# Substitutions in a minibinder against the copper chaperone PCu(A)C

An arginine projects from a β-strand beside a methionine-rich surface of the target, the copper chaperone PCu(A)C from Shewanellaceae. A three-helix minibinder of 75 residues is modelled against this site. Nothing here is measured: the structures come from a prediction model, and every effect on binding from its assessment of the interface.

Target sequence: MRMISTIFVALVSVFSSSTFATDVKIDDAWIRAMPPTSRVVPIYLTMENTGSKTVSLTAISSPRGYVEIHQTLMKDGMMRMQQVDKVDISAGGKSKLEPAGFHGMLMNFTDGVPAKGESVPLTLTLSNGDKVSITATVKMSADTEDHSHHH

Starting binder: EELTEEEKEEERNLAIAQKKFKKKLKKKGADESEILTAFMLLNYIKRKGGMKNKEKQIKAEKEVIKSIMEDRKNQ

Predicted starting complex, target first:
Amino acid sequence: MRMISTIFVALVSVFSSSTFATDVKIDDAWIRAMPPTSRVVPIYLTMENTGSKTVSLTAISSPRGYVEIHQTLMKDGMMRMQQVDKVDISAGGKSKLEPAGFHGMLMNFTDGVPAKGESVPLTLTLSNGDKVSITATVKMSADTEDHSHHH
Amino acid sequence: EELTEEEKEEERNLAIAQKKFKKKLKKKGADESEILTAFMLLNYIKRKGGMKNKEKQIKAEKEVIKSIMEDRKNQ
């Protein structure tokens, strides 16, 4: 009686997680703290496009209310604000929502004016179909100090 | 687009009002971010009809200055 010994070779499949991380990184997302009587609060953030193609921010949404994207312009010595459909983010570049340029306007609050120290969920929709979920901190200024400089 | 003479006068008056309002905020110690936020609030009030006459405009400006500067003390 002859038996052929079979060597069992276990093939370990390594899953490469092809997580399709968006090429747009969001930094310093915050909402300017406003009194409880305010009808609107501004949203500020920095977007960095690490990809090779220009993409645009086309929408911001939040469970806390309705968001429009606006641009502040200086024309003939006057400050004007207008709603815009998008904010372009050049390939390899940065774009900001900031007081002197583009900004979000959160309004029609579903749970009152966001209070200082709250974290507010935001969903950013990009022109390439990507959605980026972040939180914005309610605070008085874009304080991004690095306090590790002293030892 | 060509503006009428009335529209040109309104633009000049708005520019003067903005300059005065900015100066008031600066005197109270507002920074650039606070000044721009204040103008955003005024623009919102204007869109809702809250600045249709001089009395309403003065009221709106006072409310905005109070809103911006009062919260500052609670830092």
């Amino acid at each position: 009686m002859r038996m052929i010994s079979t060597i069992f070779v276990a093939l370990v499949s390594v899953f490469s997680s092809s997580t399709f991380a968006t090429d747009v990184k969001i930094d310093d997302a915050w909402i300017r703290a406003m009194p409880p009587t305010s009808r609107v609060v501004p949203i500020y953030l920095t977007m960095e496009n690490t990809g090779s193609k220009t993409v645009s921010l086309t929408a911001i949404s939040s469970p806390r209310g309705y968001v429009e994207i606006h641009q502040t312009l200086m024309k003939d010595g006057m400050m004007r604000m207008q709603q815009v459909d998008k904010v372009d983010i050049s390939a390899g570049g940065k774009s900001k929502l900031e007081p002197a340029g583009f900004h979000g306007m959160l309004m029609n609050f579903t749970d009152g004016v966001p209070a200082k120290g709250e974290s507010v969920p935001l969903t950013l929709t990009l022109s390439n179909g990507d959605k980026v979920s972040i939180t914005a901190t309610v605070k008085m200024s874009a304080d991004t100090e690095d306090h590790s400089h002293h030892h | 687009e060509e503006l009428t003479e009335e529209e040109k006068e309104e633009e000049r008056n708005l520019a003067i009002a903005q300059k005065k309002f900015k100066k008031k905020l600066k005197k109270k110690g507002a920074d650039e971010s606070e000044i721009l936020t204040a103008f955003m609030l005024l623009n919102y009030i204007k869109r809702k009809g809250g600045m249709k006459n001089k009395e309403k405009q003065i009221k709106a400006e006072k409310e905005v200055i109070k809103s911006i500067m009062e919260d500052r003390k609670n830092q």

Initially, the binder's first helix lies along target Met78 and Met79, its second crosses the site from target Arg32 to Glu68, and its third meets target Pro35. Each round alters the template, meaning the best design so far, and is compared with it.

## Round 1: p.Gln18Leu/p.Ser67Tyr

With p.Gln18Leu/p.Ser67Tyr, predicted binding is weaker, and the starting design remains the template. Binder Gln18, in helix 1, hydrogen-bonds to the backbone of target Met79, which a leucine side chain cannot do. Binder Ser67, in helix 3, rests against target Pro35, where tyrosine may be too bulky. The variant cannot be placed reliably, so both explanations are tentative.

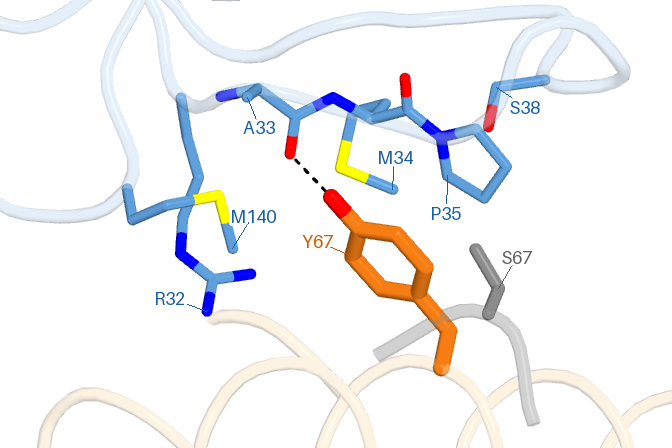
Binder p.Ser67Tyr with target Met34, Pro35 and Ser38, showing the old side chain in gray, the new in orange and target residues in blue. Only one of the repeated predictions is pictured each time, with dashes for its possible hydrogen bonds; a bond that most other predictions lack is treated as absent in the text.

## Round 2: p.Glu34Asp/p.Ser67Ile

The pair p.Glu34Asp/p.Ser67Ile is predicted to improve binding and becomes the template. The shorter Asp34 keeps the salt bridge to target Arg32, which gains contacts with binder Ser33 and Thr37. Ile67 meets target Pro35 as serine did, plausibly offering the ring a better nonpolar partner. Neither substitution can be credited alone.

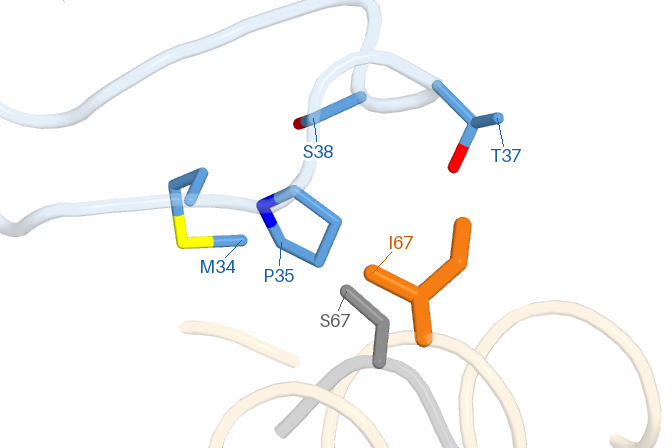
Binder p.Ser67Ile with target Met34, Pro35, Thr37 and Ser38.

## Round 3: p.Thr37Asn/p.Ile67Arg

Computed binding goes down sharply with p.Thr37Asn/p.Ile67Arg. In the template, binder Thr37 sits against target Arg32 and Met34, and binder Ile67 against target Pro35. Both β-branched residues give way to more polar ones, which may suit these surfaces poorly, although no dependable arrangement of the complex emerges to confirm this.

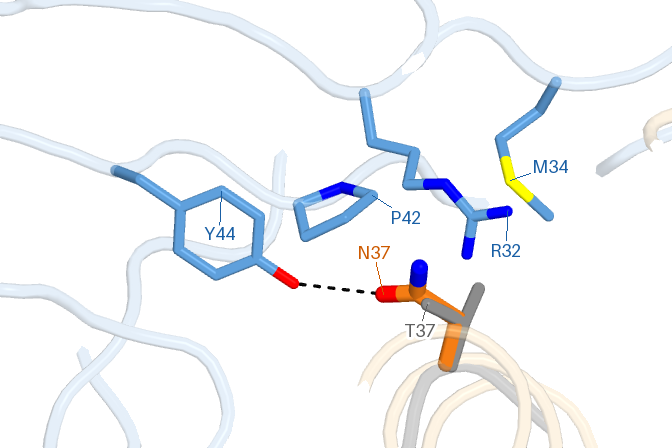
Binder p.Thr37Asn with target Arg32, Met34 and Pro42.

## Round 4: p.Leu41Arg/p.Arg47Ser

The p.Leu41Arg/p.Arg47Ser variant is predicted to bind far worse. These helix 2 substitutions put a charge where binder Leu41 touched target Val40 and remove the salt bridge from binder Arg47 to target Glu68. Burying an arginine against a nonpolar patch could be costly, but the variant's position on the target is too uncertain to tell.

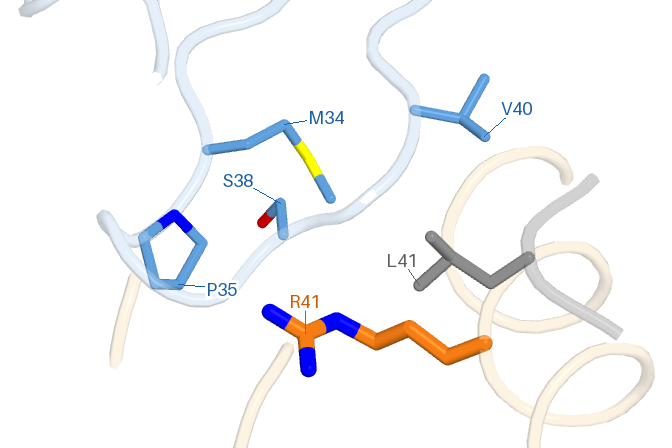
Binder p.Leu41Arg with target Met34, Pro35 and Val40.

## Round 5: p.Leu14Ala/p.Leu36Pro

Predicted binding is essentially unchanged by p.Leu14Ala/p.Leu36Pro, so the template stays. Ala14 still reaches target Met78, while Pro36 keeps target Pro99 and Ala100 but loses Met79. The proline lies near the start of helix 2, where its missing amide hydrogen matters less, which may explain the tolerance.

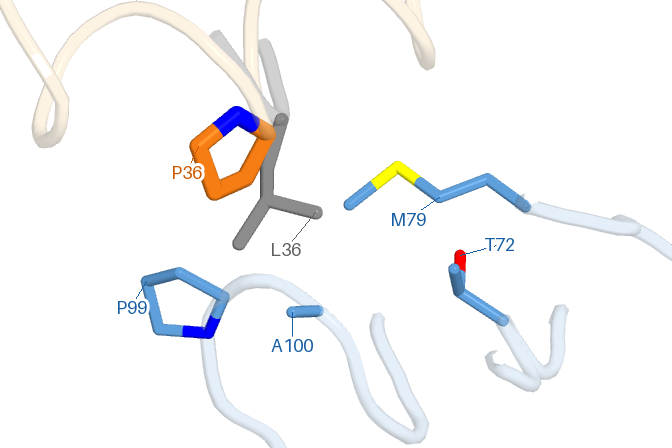
Binder p.Leu36Pro with target Met79, Pro99 and Ala100.

## Round 6: p.Ala15Leu/p.Asp34Trp

The modelled interaction gets weaker with p.Ala15Leu/p.Asp34Trp. Leu15 contacts target Met78 just as alanine did. Trp34, however, only grazes target Arg32, which loses both its salt bridge to binder Asp34 and its hydrogen bond to binder Ser33. Removal of the charge pair is the likelier cause.

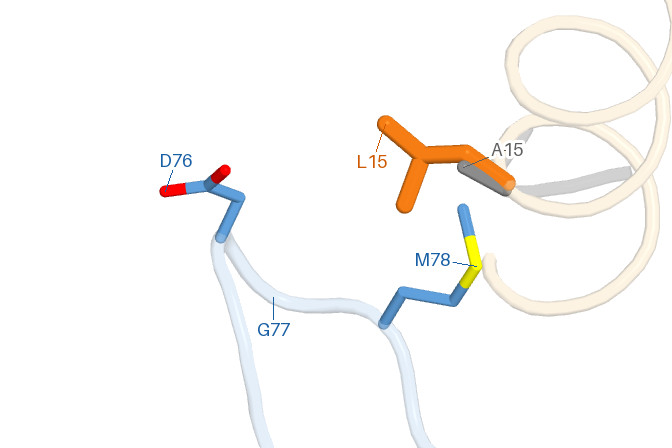
Binder p.Ala15Leu with target Asp76, Gly77 and Met78.

## Round 7: p.Asn43Tyr/p.Arg47Met

With p.Asn43Tyr/p.Arg47Met, computed binding holds about level, and neither substitution is kept. Binder Asn43 hardly reaches the target, whereas Tyr43 hydrogen-bonds to target His70 and lies against Met81 and Met105. Met47 gives up the salt bridge to target Glu68. The gain and the loss may cancel.

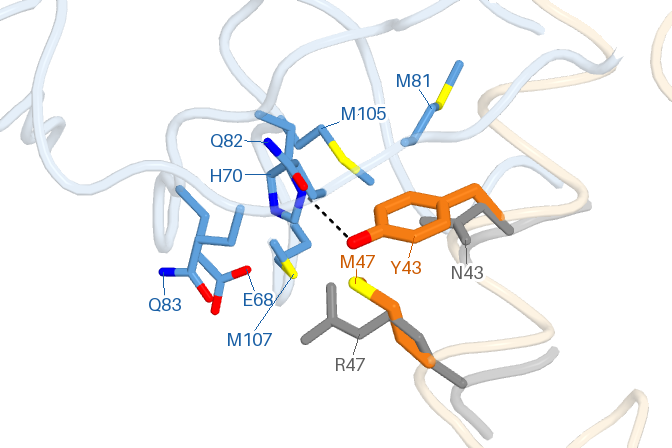
Binder p.Asn43Tyr/p.Arg47Met with target Glu68, His70, Met81 and Met105.

## Round 8: p.Glu2Ser/p.Phe39Glu

The pair p.Glu2Ser/p.Phe39Glu is predicted to impair binding. Binder position 2, in a loop, makes no lasting target contact in either form. Binder Phe39 covers target Met79 and Met81, while Glu39 retains only Met79. A carboxylate is probably a poor partner for these methionines.

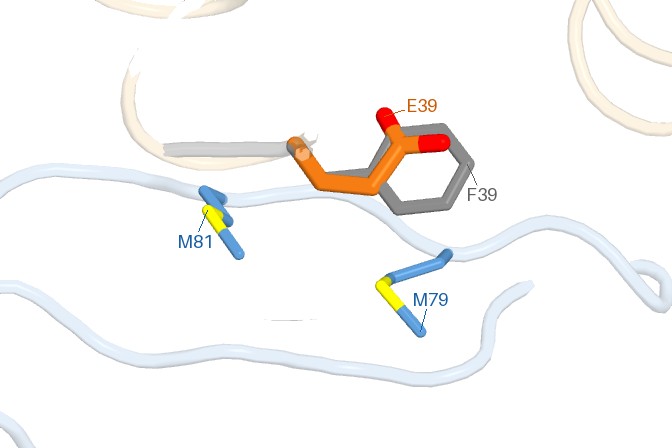
Binder p.Phe39Glu with target Met79 and Met81.

## Round 9: p.Ser33Leu/p.Asp71Ala

Predicted binding is much stronger with p.Ser33Leu/p.Asp71Ala, which becomes the template. Where binder Ser33 offered a hydrogen bond to target Arg32, Leu33 spreads across target Trp30, Arg32, Tyr44, Pro99 and Ser141. Ala71 gives up a salt bridge to target Arg32 but stays against Pro35. Filling the partly aromatic patch with leucine plausibly outweighs the lost polar bonds, though the two substitutions are not separated.

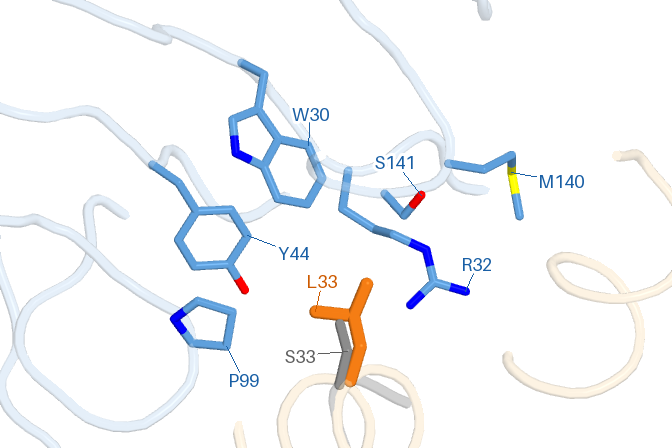
Binder p.Ser33Leu with target Trp30, Arg32, Tyr44 and Pro99.

## Round 10: p.Leu33Glu/p.Asn43Pro

After p.Leu33Glu/p.Asn43Pro, the modelled interaction gets much weaker. Glu33 keeps only target Trp30 and Pro99 from the leucine's patch and forms no salt bridge with Arg32. Pro43 loses the asparagine's marginal contacts and, lying well within helix 2, may distort it. Either change could account for the decline.

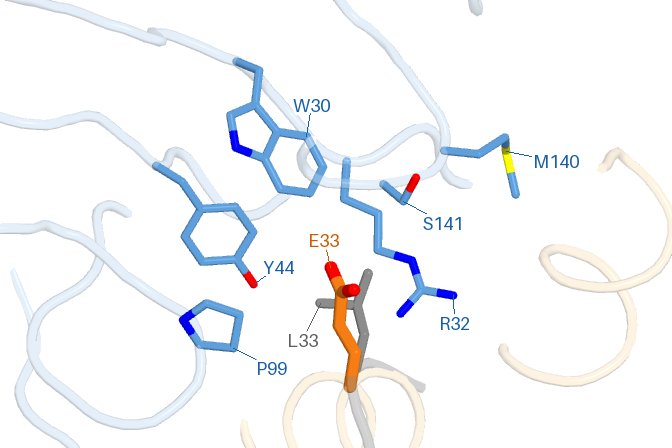
Binder p.Leu33Glu with target Trp30, Arg32 and Pro99.

## Round 11: p.Phe39Lys/p.Asn43Val

The p.Phe39Lys/p.Asn43Val variant is predicted to bind about as well as the template and is not adopted. Lys39 preserves the contact with target Met79, hydrogen-bonds to its backbone and reaches Met81, which binder Val43 also touches. Lysine's long aliphatic stem may stand in for the ring better than glutamate's shorter one.

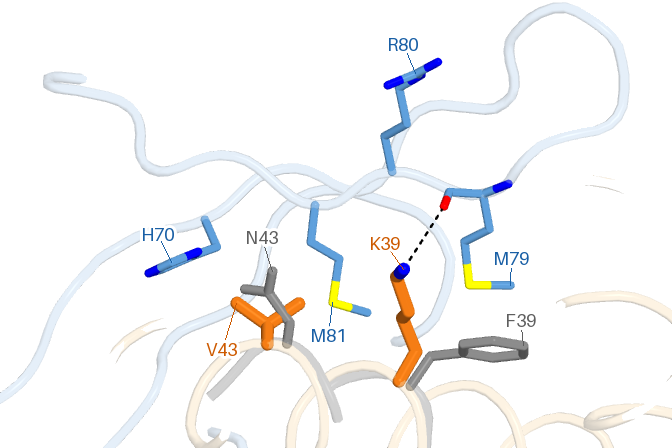
Binder p.Phe39Lys/p.Asn43Val with target Met79 and Met81.

## Round 12: p.Leu33Thr/p.Phe39Glu/p.Met40Val

Computed binding goes down steeply with p.Leu33Thr/p.Phe39Glu/p.Met40Val. Thr33 trades the leucine's broad patch for a faint contact with target Arg32, and Glu39 again puts an acid beside target Met79. At binder position 40, valine keeps target Met81 and Met105 and adds His103, but loses target Val40, Val41 and Pro42. Reduced nonpolar coverage is a likely shared cause.

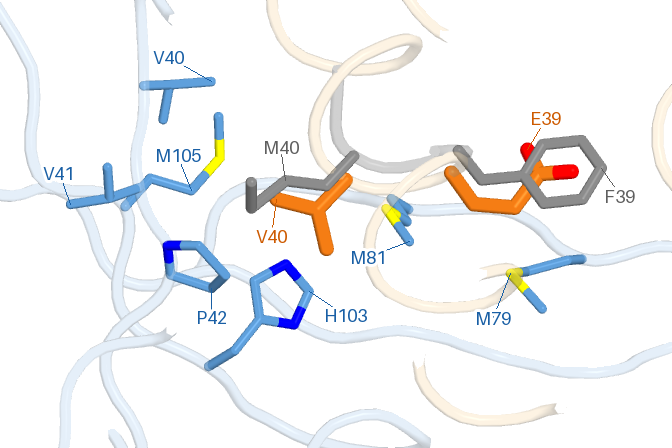
Binder p.Phe39Glu/p.Met40Val with target Pro42, Met79, Met81 and Met105.

## Round 13: p.Thr37Phe/p.Tyr44Asp

Predicted binding is weaker for p.Thr37Phe/p.Tyr44Asp. Binder Phe37 meets target Arg32, Pro42 and Tyr44, but the threonine's hydrogen bond to Arg32 disappears. Binder Leu33 also loses target Arg32 and Tyr44, suggesting competition for space. Binder Asp44 touches target Val40 and Met105, yet lacks the ring that reached Arg39 and Met107.

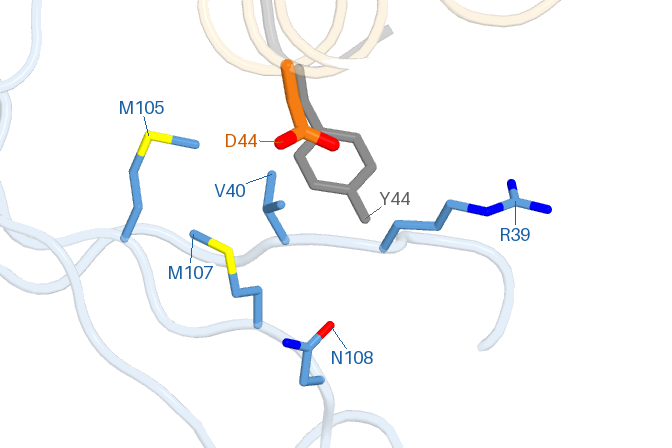
Binder p.Tyr44Asp with target Arg39, Val40, Met105 and Met107.

## Round 14: p.Ile67Tyr/p.Glu70Gln/p.Gln75Ser

Together, p.Ile67Tyr/p.Glu70Gln/p.Gln75Ser are predicted to impair binding severely. Tyr67 and Gln70 both stay on target Pro35, and the tyrosine adds a hydrogen bond to the backbone of target Thr37. At the binder's terminus, Ser75 loses the glutamine's contacts with target Lys116 and Met140. These changes do not readily explain so large a drop.

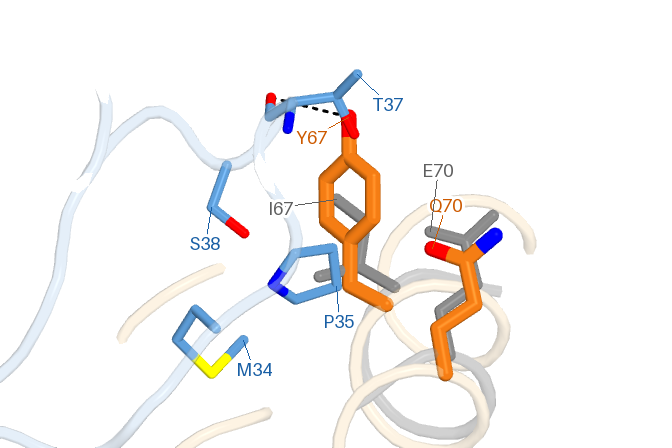
Binder p.Ile67Tyr/p.Glu70Gln with target Pro35 and Thr37.

## Round 15: p.Thr37Glu/p.Ile68Lys

With p.Thr37Glu/p.Ile68Lys, the design is predicted to bind far worse. Binder Glu37 leaves target Met34 but forms a salt bridge with Arg32 and a hydrogen bond with target Tyr44. Lys68, replacing an isoleucine that skimmed target Met34, brings a positive charge close to the same arginine. That repulsion, with binder Leu33 losing target Tyr44 and Ser141, may outweigh the new bonds.

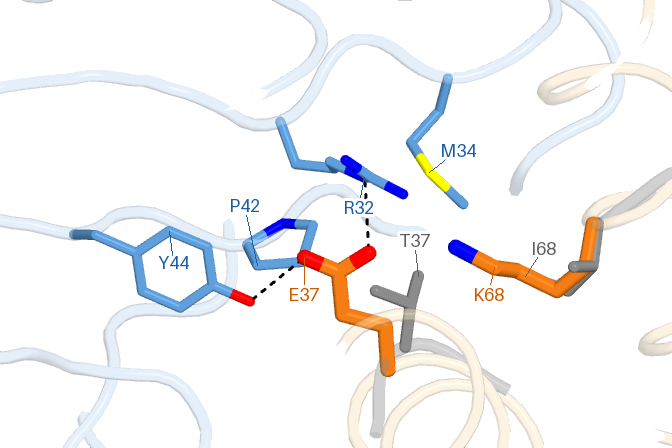
Binder p.Thr37Glu/p.Ile68Lys with target Arg32, Met34 and Tyr44.

## Round 16: p.Phe21Val/p.Phe39Leu/p.Ala71Leu

The modelled interaction gets stronger with p.Phe21Val/p.Phe39Leu/p.Ala71Leu, and all three enter the template. Binder position 21 has no persistent target contact, and Leu39 keeps target Met79. Leu71 extends beyond target Pro35 to Met34 and Met140, while binder Asn43 now hydrogen-bonds to the backbone of target Met79 and Met81. Both the added nonpolar contact and a closer fit of helix 2 may contribute.

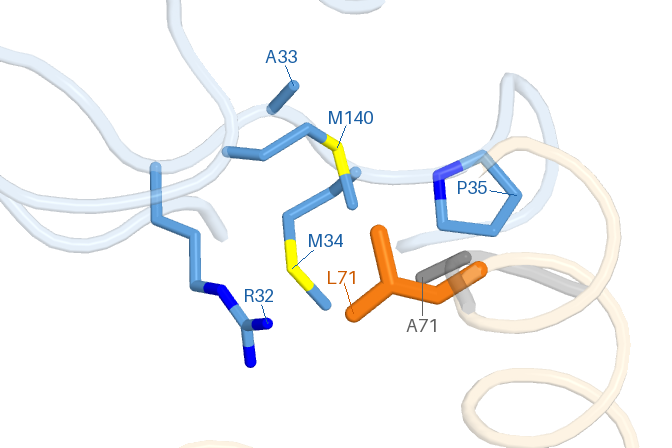
Binder p.Ala71Leu with target Met34, Pro35 and Met140.

## Round 17: p.Leu36Glu/p.Thr37Tyr/p.Glu63Ile

For p.Leu36Glu/p.Thr37Tyr/p.Glu63Ile, predicted binding is much weaker. Glu36 stays on target Pro99 and bonds to the Ala100 backbone. Binder Tyr37 exchanges the hydrogen bond to target Arg32 for bonds to Ser38 and the Val40 backbone, and binder Ile63 abandons a salt bridge to target Arg39. The new hydrogen bonds apparently fail to repay the losses at both arginines.

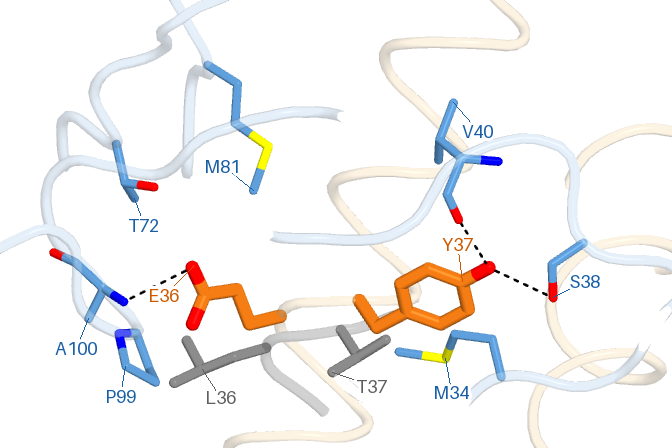
Binder p.Leu36Glu/p.Thr37Tyr with target Ser38, Val40, Pro99 and Ala100.

## The resulting design

The best design is that of round 16, which is predicted to bind far better than the start and has a confidently modelled interface. It carries p.Phe21Val/p.Ser33Leu/p.Glu34Asp/p.Phe39Leu/p.Ser67Ile/p.Asp71Leu.

Final binder: EELTEEEKEEERNLAIAQKKVKKKLKKKGADELDILTALMLLNYIKRKGGMKNKEKQIKAEKEVIKIIMELRKNQ

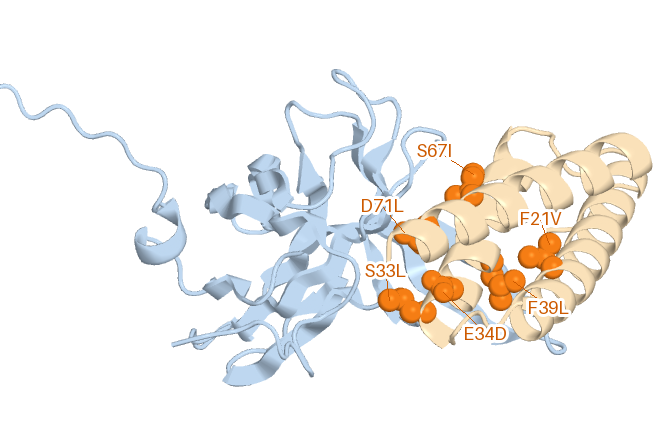
The whole final complex, with the target pale blue, the binder pale orange and side chains that differ from the start as orange spheres.

## What the predictions favor

The predictions favor aliphatic side chains on the target's nonpolar patches, although every preference is inferred from combined substitutions. Helix 2 carries most of the interface. Binder Leu33 covers target Arg32 and Pro99, binder Met40 spans target Pro42 and Met81, and binder Leu41 and Tyr44 cover target Met34 and Val40, respectively. In helix 3, binder Ile67 and Leu71 suit the loop around target Pro35.

The favored polar residues are compact: binder Asp34 and Thr37 at target Arg32, and binder Asn43 along the target backbone. There is latitude at binder position 39, which accepts leucine, phenylalanine or lysine, and at position 43, which tolerates tyrosine or valine in the pairings tried.

The predictions disfavor variants with small or acidic residues at binder position 33, acids at 39 or 44, valine at 40, arginine at 41, proline at 43, tyrosine or arginine at 67, or lysine at 68 beside target Arg32. Every variant replacing binder Thr37 also fares worse. Extra hydrogen bonds alone are a poor guide here, since the favored designs widen nonpolar contact while keeping an acidic partner for target Arg32.